# A minibinder against an organic solvent tolerance-like domain

The edge of a β-sheet poses a double chemical problem. Its backbone offers hydrogen bonds that demand precise alignment, while the side chains around it mix greasy surface with charges that are costly to strip of water. How does a small protein accommodate both?

Our target is an organic solvent tolerance-like N-terminal domain-containing protein, and our binder is a 63-residue minibinder. Every structure and every effect on binding here comes from computation, with no experiment behind it.

Target sequence: MTRTIAATFLAATLAASAGWAQSNVDLGGISADPDAPVEVTADSLSVNREEGTAVFSGNVLIGQGELRISAAEVQVIYSEETGDITRLLASGGVTMVTETEQAEAQTADYDIDAGQLVMEGDVLLTQGASALSAGRMVVDLDTGAAQMDGRVRTVFQQDGN

Starting binder: SRFEEEILRAEAEELAERFREEFAELGLDVRVDGDKVTFDFPPGEDRLMLGRLARFLARALNQ

Folding the sequences together gives this model.
Amino acid sequence: MTRTIAATFLAATLAASAGWAQSNVDLGGISADPDAPVEVTADSLSVNREEGTAVFSGNVLIGQGELRISAAEVQVIYSEETGDITRLLASGGVTMVTETEQAEAQTADYDIDAGQLVMEGDVLLTQGASALSAGRMVVDLDTGAAQMDGRVRTVFQQDGN
Amino acid sequence: SRFEEEILRAEAEELAERFREEFAELGLDVRVDGDKVTFDFPPGEDRLMLGRLARFLARALNQ
Repeated sequence: MTRTIAATFLAATLAASAGWAQSNVDLGGISADPDAPVEVTADSLSVNREEGTAVFSGNVLIGQGELRISAAEVQVIYSEETGDITRLLASGGVTMVTETEQAEAQTADYDIDAGQLVMEGDVLLTQGASALSAGRMVVDLDTGAAQMDGRVRTVFQQDGN
Repeated sequence: SRFEEEILRAEAEELAERFREEFAELGLDVRVDGDKVTFDFPPGEDRLMLGRLARFLARALNQ
């Protein structure tokens, strides 16, 4: 029952090379240490008491360990029941950077409790000279595994001719 | 009602002052608009730890 790990990785490798609509990618370089503190910088923060939300605006940068996420806005969602911050909703053009990978999208949804990052809208994932594009990418930040959907294609970086 | 609006504004201004005190090292400018409080950060790379914000919001908004 527990001997299926190798087959899963093989399937993910094949999907990453195909450029088909569905790909599973092992992003071993994406490591958002889930125990590391999350830090934010921005131009401003607005708090809406009625909705229980906080919105960072302007040159927003989120850091957690080696993970960096930049966006135009980040909405912080917290549970009124527990008072914990449970999600970060980034928008206005999002860039995610680790030591070895970079991704761009129009939005990102970080579910902190689940350790899951969902990027959507013209997703471009870059590692070295190689790149993949898709409509959506789901990353498990505990494992570094990612699933890309929506017209997954291989895109090479251009060098000047 | 107007009395409820004034109470909510006063509570928003109290929240703004508590936030300034809790995060004093950030040097924030604070604006209150109805029940919305906006904090403008000075230029720089000052960082706000999300856990610290979460604990502050839990005490300030859920009481």

In the starting model, the binder's second strand pairs with the target's backbone at L45 and V47. The following loop runs past target residues 37 to 43, and both binder helices contribute side chains. Substitutions always refer to the binder, and each variant is compared with the running best, initially this design.

## The paired strand and the adjoining loop

Q: What is the verdict on F39→Y?

A: Detrimental, by prediction. Binder F39 sits in the second strand, hydrogen-bonding to the backbone of target L45 and resting against target L45 and V47. Tyrosine adds a hydroxyl, which may be poorly accommodated among these nonpolar neighbors, though the variant yields no reliable pose to inspect.

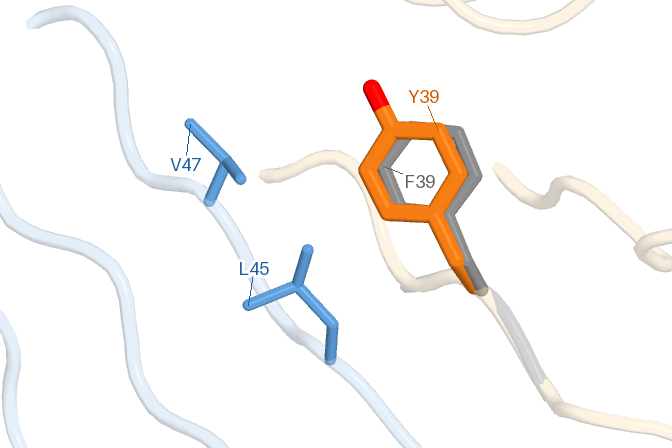
F39→Y beside target L45 and V47, with the old side chain gray, the new one orange and target residues blue. In every panel, a dashed line is a polar contact in that particular model; the text goes by what most predictions agree on, which may be fewer bonds.

Q: Suppose we introduce E45→V. What happens to binding?

A: Predicted binding decreases. This loop glutamate only grazes target T41, and the valine variant cannot be placed with confidence. So faint a contact does not explain the loss.

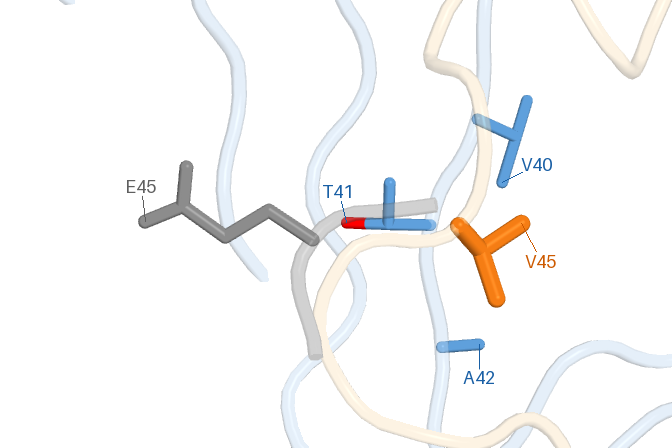
E45→V, laid onto the earlier design's pose, near target V40, T41 and A42.

Q: Does F39→N give tighter, looser or the same binding?

A: Far looser, as modelled, and without a dependable pose. Asparagine puts a small polar amide where the ring meets target L45 and V47. It probably sacrifices hydrophobic contact while gaining no hydrogen-bond partner from those side chains.

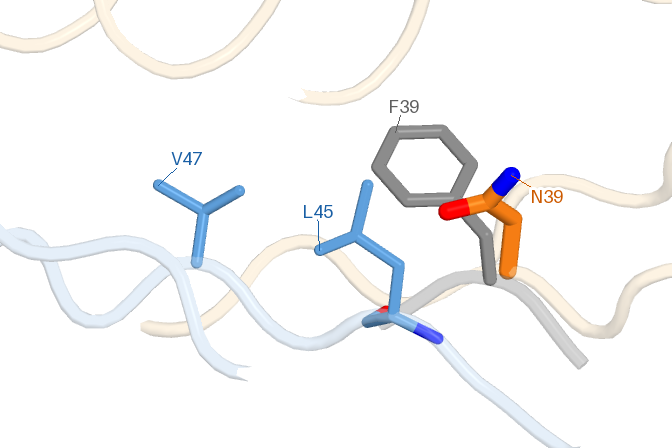
F39→N with target L45 and V47.

## The helices and the strand alongside

Q: Compared with the running best, does M49→L + L50→F + A54→W improve binding?

A: No, computed binding declines. Binder M49 in the loop lies against target P37 and E39. In the second helix, L50 nestles among target V38, I85 and L88, and A54 also meets that isoleucine. The aromatic replacements may crowd this patch, but the new pose is uncertain and no substitution can be blamed individually.

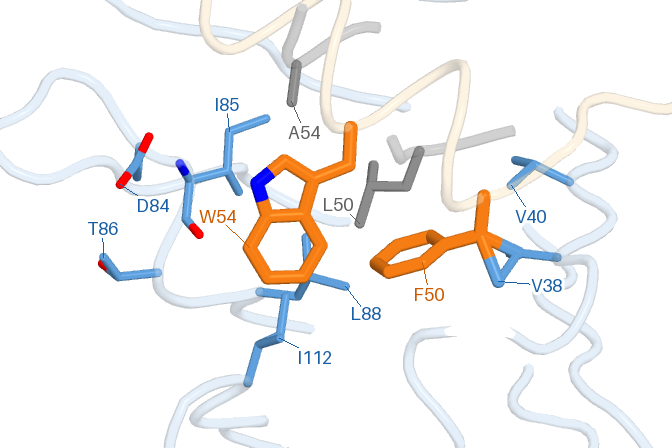
L50→F + A54→W among target residues including V38, V40, I85 and L88.

Q: Is K36→E worth making?

A: Probably, yes: a gain in binding is predicted, and this variant becomes the running best. Lysine and glutamate both touch target S46 from the second strand, and binder L8 now reaches target E50. Reversing the charge may alter the local electrostatics, but no new salt bridge appears, and the contacts leave the cause open.

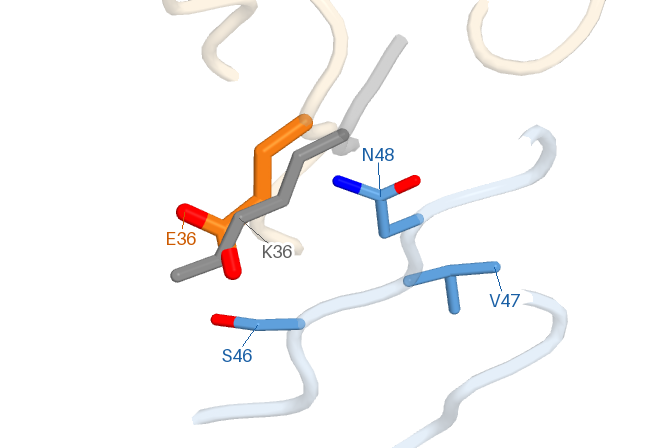
K36→E alongside target S46, V47 and N48.

Q: What is the binding verdict on F19→Y?

A: Unfavorable: weaker binding is expected. From the first helix, F19 leans on target L45, whereas tyrosine keeps no consistent target contact. Binder L15 also loses target V47, and binder L48 loses target F56. The added hydroxyl may unsettle a nonpolar cluster, with effects beyond its own position.

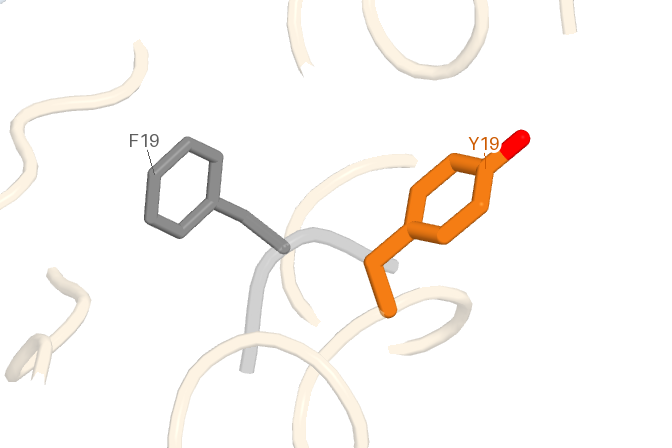
F19→Y, with the old binder laid onto the new pose and no target residue near enough to draw.

## From the strand through the loop

Q: What is the verdict on F39→V + F41→Y + M49→D?

A: Detrimental in the model. Binder V39 keeps target L45 but lets go of target V47. In the loop, Y41 retains the backbone bond to target D43 while its packing shifts from target D43 and L45 toward A42 and F56. Binder D49 merely brushes target V38, giving up methionine's contacts with target P37 and E39. This variant alone cannot tell us which change is costly.

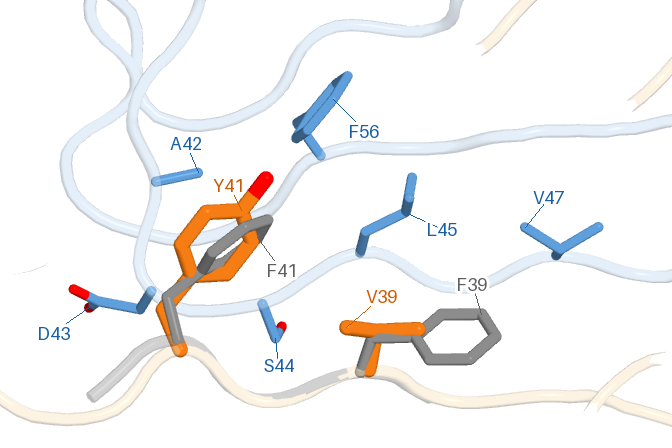
F39→V + F41→Y with target A42, D43, S44, L45, V47 and F56.

Q: If we introduce E45→L, what happens to binding?

A: Binding is predicted to decrease. Neither side chain holds a lasting target contact here, but nearby, binder L48 loses target F56 and binder M49 loses target E39. Since valine also does worse, this loop position may prefer a water-loving residue, acting indirectly through the loop's shape.

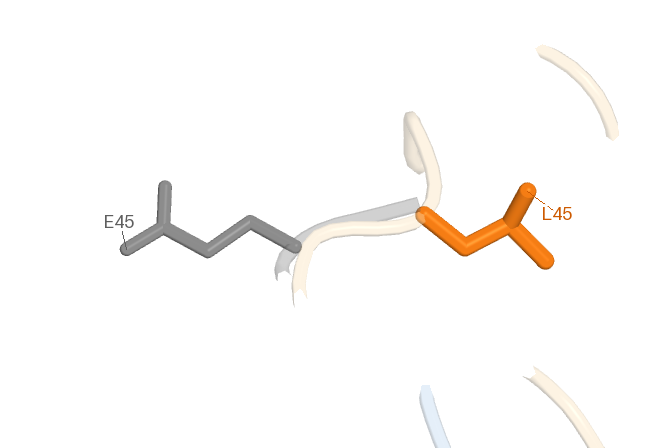
E45→L, with the old binder laid onto the new pose and no target residue within drawing range.

## The first helix and the loop

Q: Is binding tighter, looser or the same with R9→P + R47→V + L48→A?

A: Much looser, by computation, with no trustworthy pose. Binder R47 forms a salt bridge with target E39, which valine cannot make, and L48 covers target F56, which alanine may not reach. Binder R9 has no regular target partner, but proline could disrupt the first helix. Any of these could contribute.

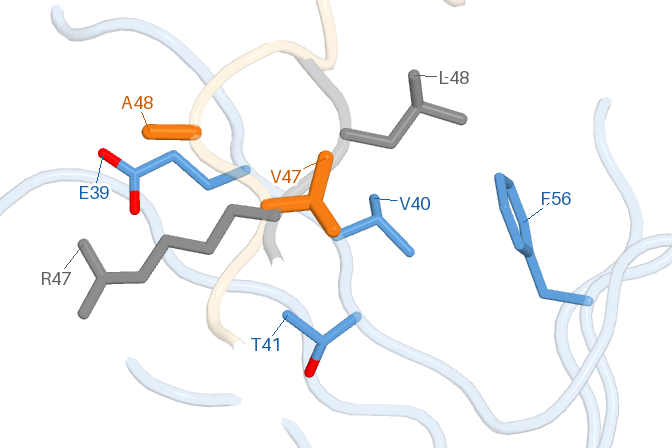
R47→V + L48→A near target E39, V40, T41 and F56.

Q: Does the E11→F version bind better than the running best?

A: No, predicted binding declines sharply. E11, in the first helix, makes a salt bridge with target R49 while lying near the like charge of target E50. Phenylalanine would put a bulky, oily ring in these charged surroundings, a plausible mismatch, although the resulting pose is unresolved.

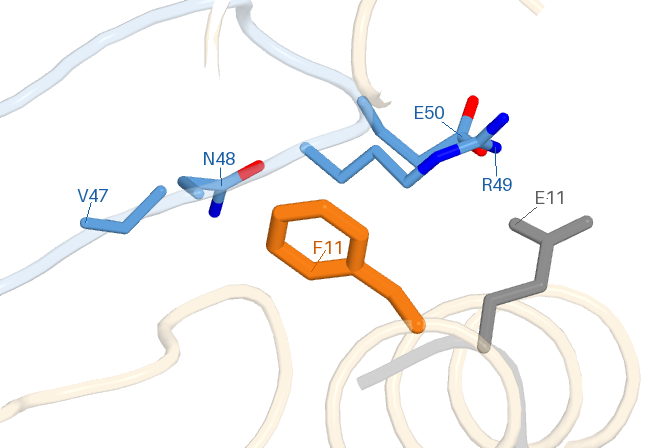
E11→F, laid onto the earlier design's pose, by target V47, N48, R49 and E50.

## The central strand and its flanks

Q: Consider F39→V by itself. Is it worth it?

A: Probably, yes. Binding is predicted to rise, so V39 joins E36 in the running best. Valine preserves the backbone bond to target L45 but gives up the ring's packing, while binder L50 gains contact with target V40 and F56. A compact, nonpolar residue that favors strands may let the neighboring helix settle in. The earlier loss with F39→V + F41→Y + M49→D therefore seems to arise from the other substitutions or from their combination.

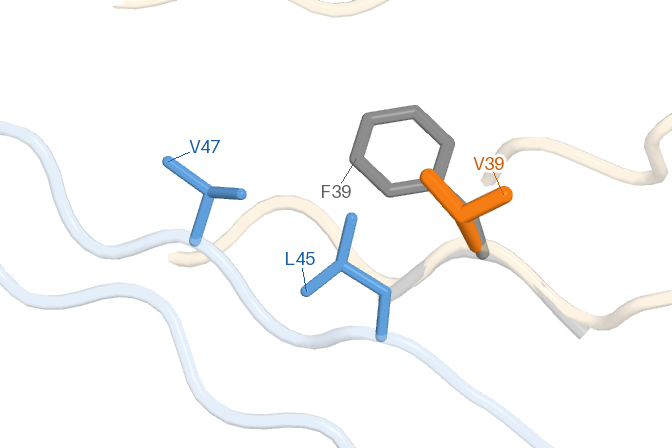
F39→V next to target L45 and V47.

Q: What is the binding verdict on D40→K + L48→V + R55→T?

A: Unfavorable: far weaker predicted binding, and no secure pose. Binder D40 in the strand only skims target D43 and S44, as R55 in the second helix skims target G83. Binder L48 is more engaged, bonding to the backbone of target V40 and touching target F56. Shortening it is a reasonable suspect, but its effect is not isolated here.

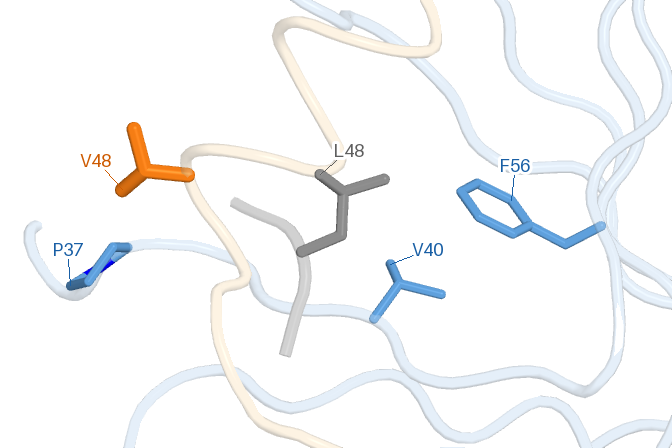
L48→V, laid onto the earlier design's pose, with target P37, V40 and F56.

Q: And the verdict on E11→K + D46→V + M49→D?

A: Beneficial, as computed, and all three pass into the running best. By now binder E11 hardly reaches target R49, whereas K11 lies against it. Lysine offers a flexible hydrocarbon stem with a water-compatible tip, which may suit this spot better than phenylalanine does. In the loop, V46 turns a glancing contact with target T41 into a backbone hydrogen bond. Binder D49 loses methionine's packing and sits near target E39, a seemingly unhelpful pairing of like charges. The gain belongs to the set.

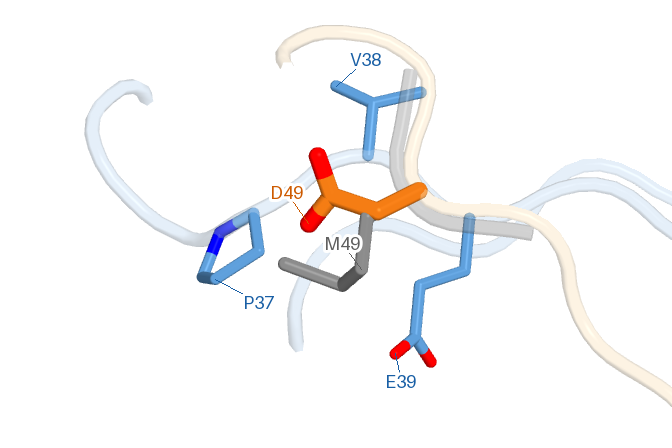
M49→D beside target P37, V38 and E39.

## The loop and strand over the target's sheet

Q: Suppose we now introduce D49→E. What happens to binding?

A: Predicted binding stays about level, and the running best keeps D49. The longer glutamate touches target P37 and no longer sits close to the charge of target E39. Meanwhile, binder L50 loses target V40 and binder L57 loses target Y78, so the changes may cancel.

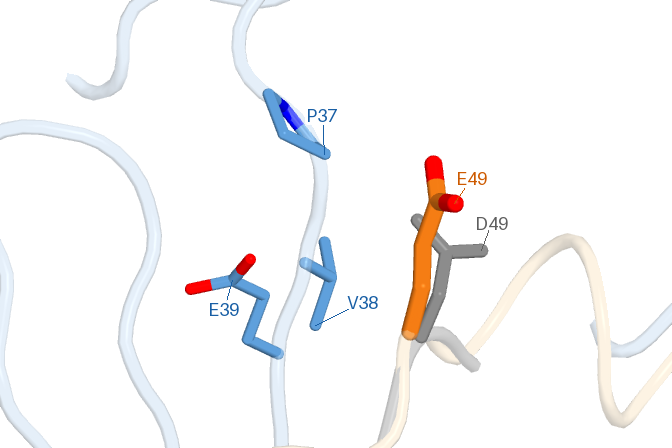
D49→E with target P37, V38 and E39.

Q: Is binding tighter, looser or the same with L48→A alone?

A: Far looser, the model predicts. Alanine keeps the backbone bond to target V40 but falls short of target F56, and binder V46 loses its bond to target T41. With the substitution isolated, we can infer that leucine's nonpolar reach helps anchor the loop.

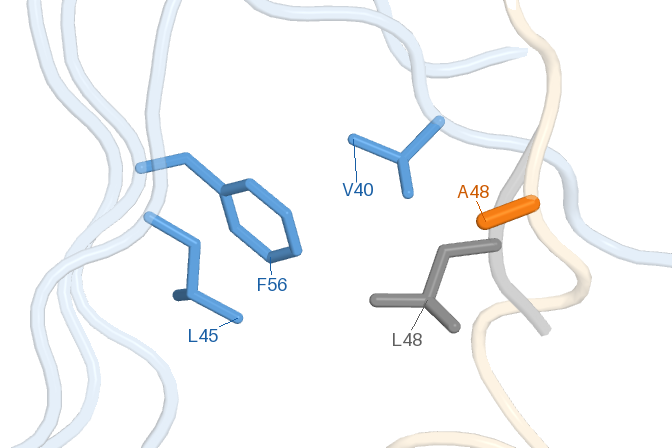
L48→A near target V40, L45 and F56.

Q: Against the running best, does V39→S improve binding?

A: No, modelled binding drops steeply. Serine still pairs with the backbone of target L45 but no longer nestles against that residue, and binder E36, F41 and V46 also lose contacts. Smallness evidently is not enough: serine is polar and favors strands less than valine does.

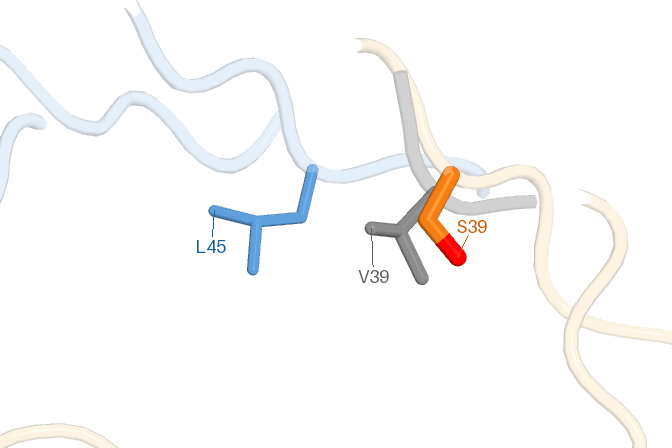
V39→S beside target L45.

## The whole interface

The best design overall carries E11→K + K36→E + F39→V + D46→V + M49→D. It is predicted to bind far better than the start, with a confidently modelled interface.

Final binder: SRFEEEILRAKAEELAERFREEFAELGLDVRVDGDEVTVDFPPGEVRLDLGRLARFLARALNQ

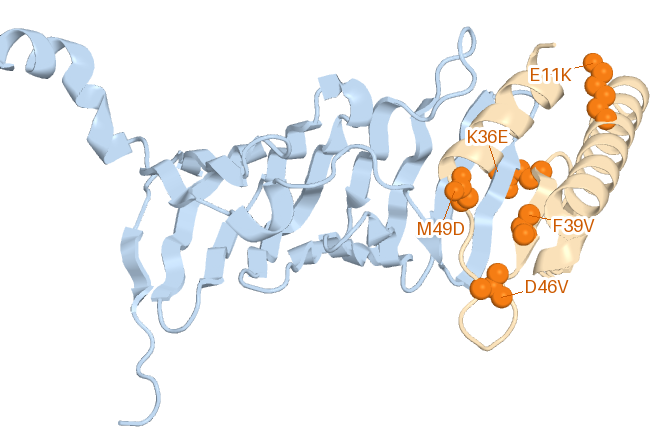
The final complex, with the target pale blue, the binder pale orange and side chains that differ from the start as orange spheres.

So what does this target want? The predictions favor backbone pairing supported by nonpolar side chains. Binder V37, V39, F41, L48 and L50 bond to the backbone of target V47, L45, D43, V40 and V38, respectively. Binder position 39 does best with compact, hydrophobic valine, position 48 with leucine reaching target F56, and position 19 with phenylalanine against target L45. Binder L50 fills the patch around target V38, I85 and L88.

Around that core, the favored binder keeps R47 paired with target E39, glutamates at 36 and 45, and K11, V46 and D49, which are supported only as a group. The predictions argue against polar groups at binder positions 19 and 39, a shortened side chain at 48, and greasy replacements at 11 and 45. More tentatively, they also discourage adding aromatic bulk at 50 and 54 together.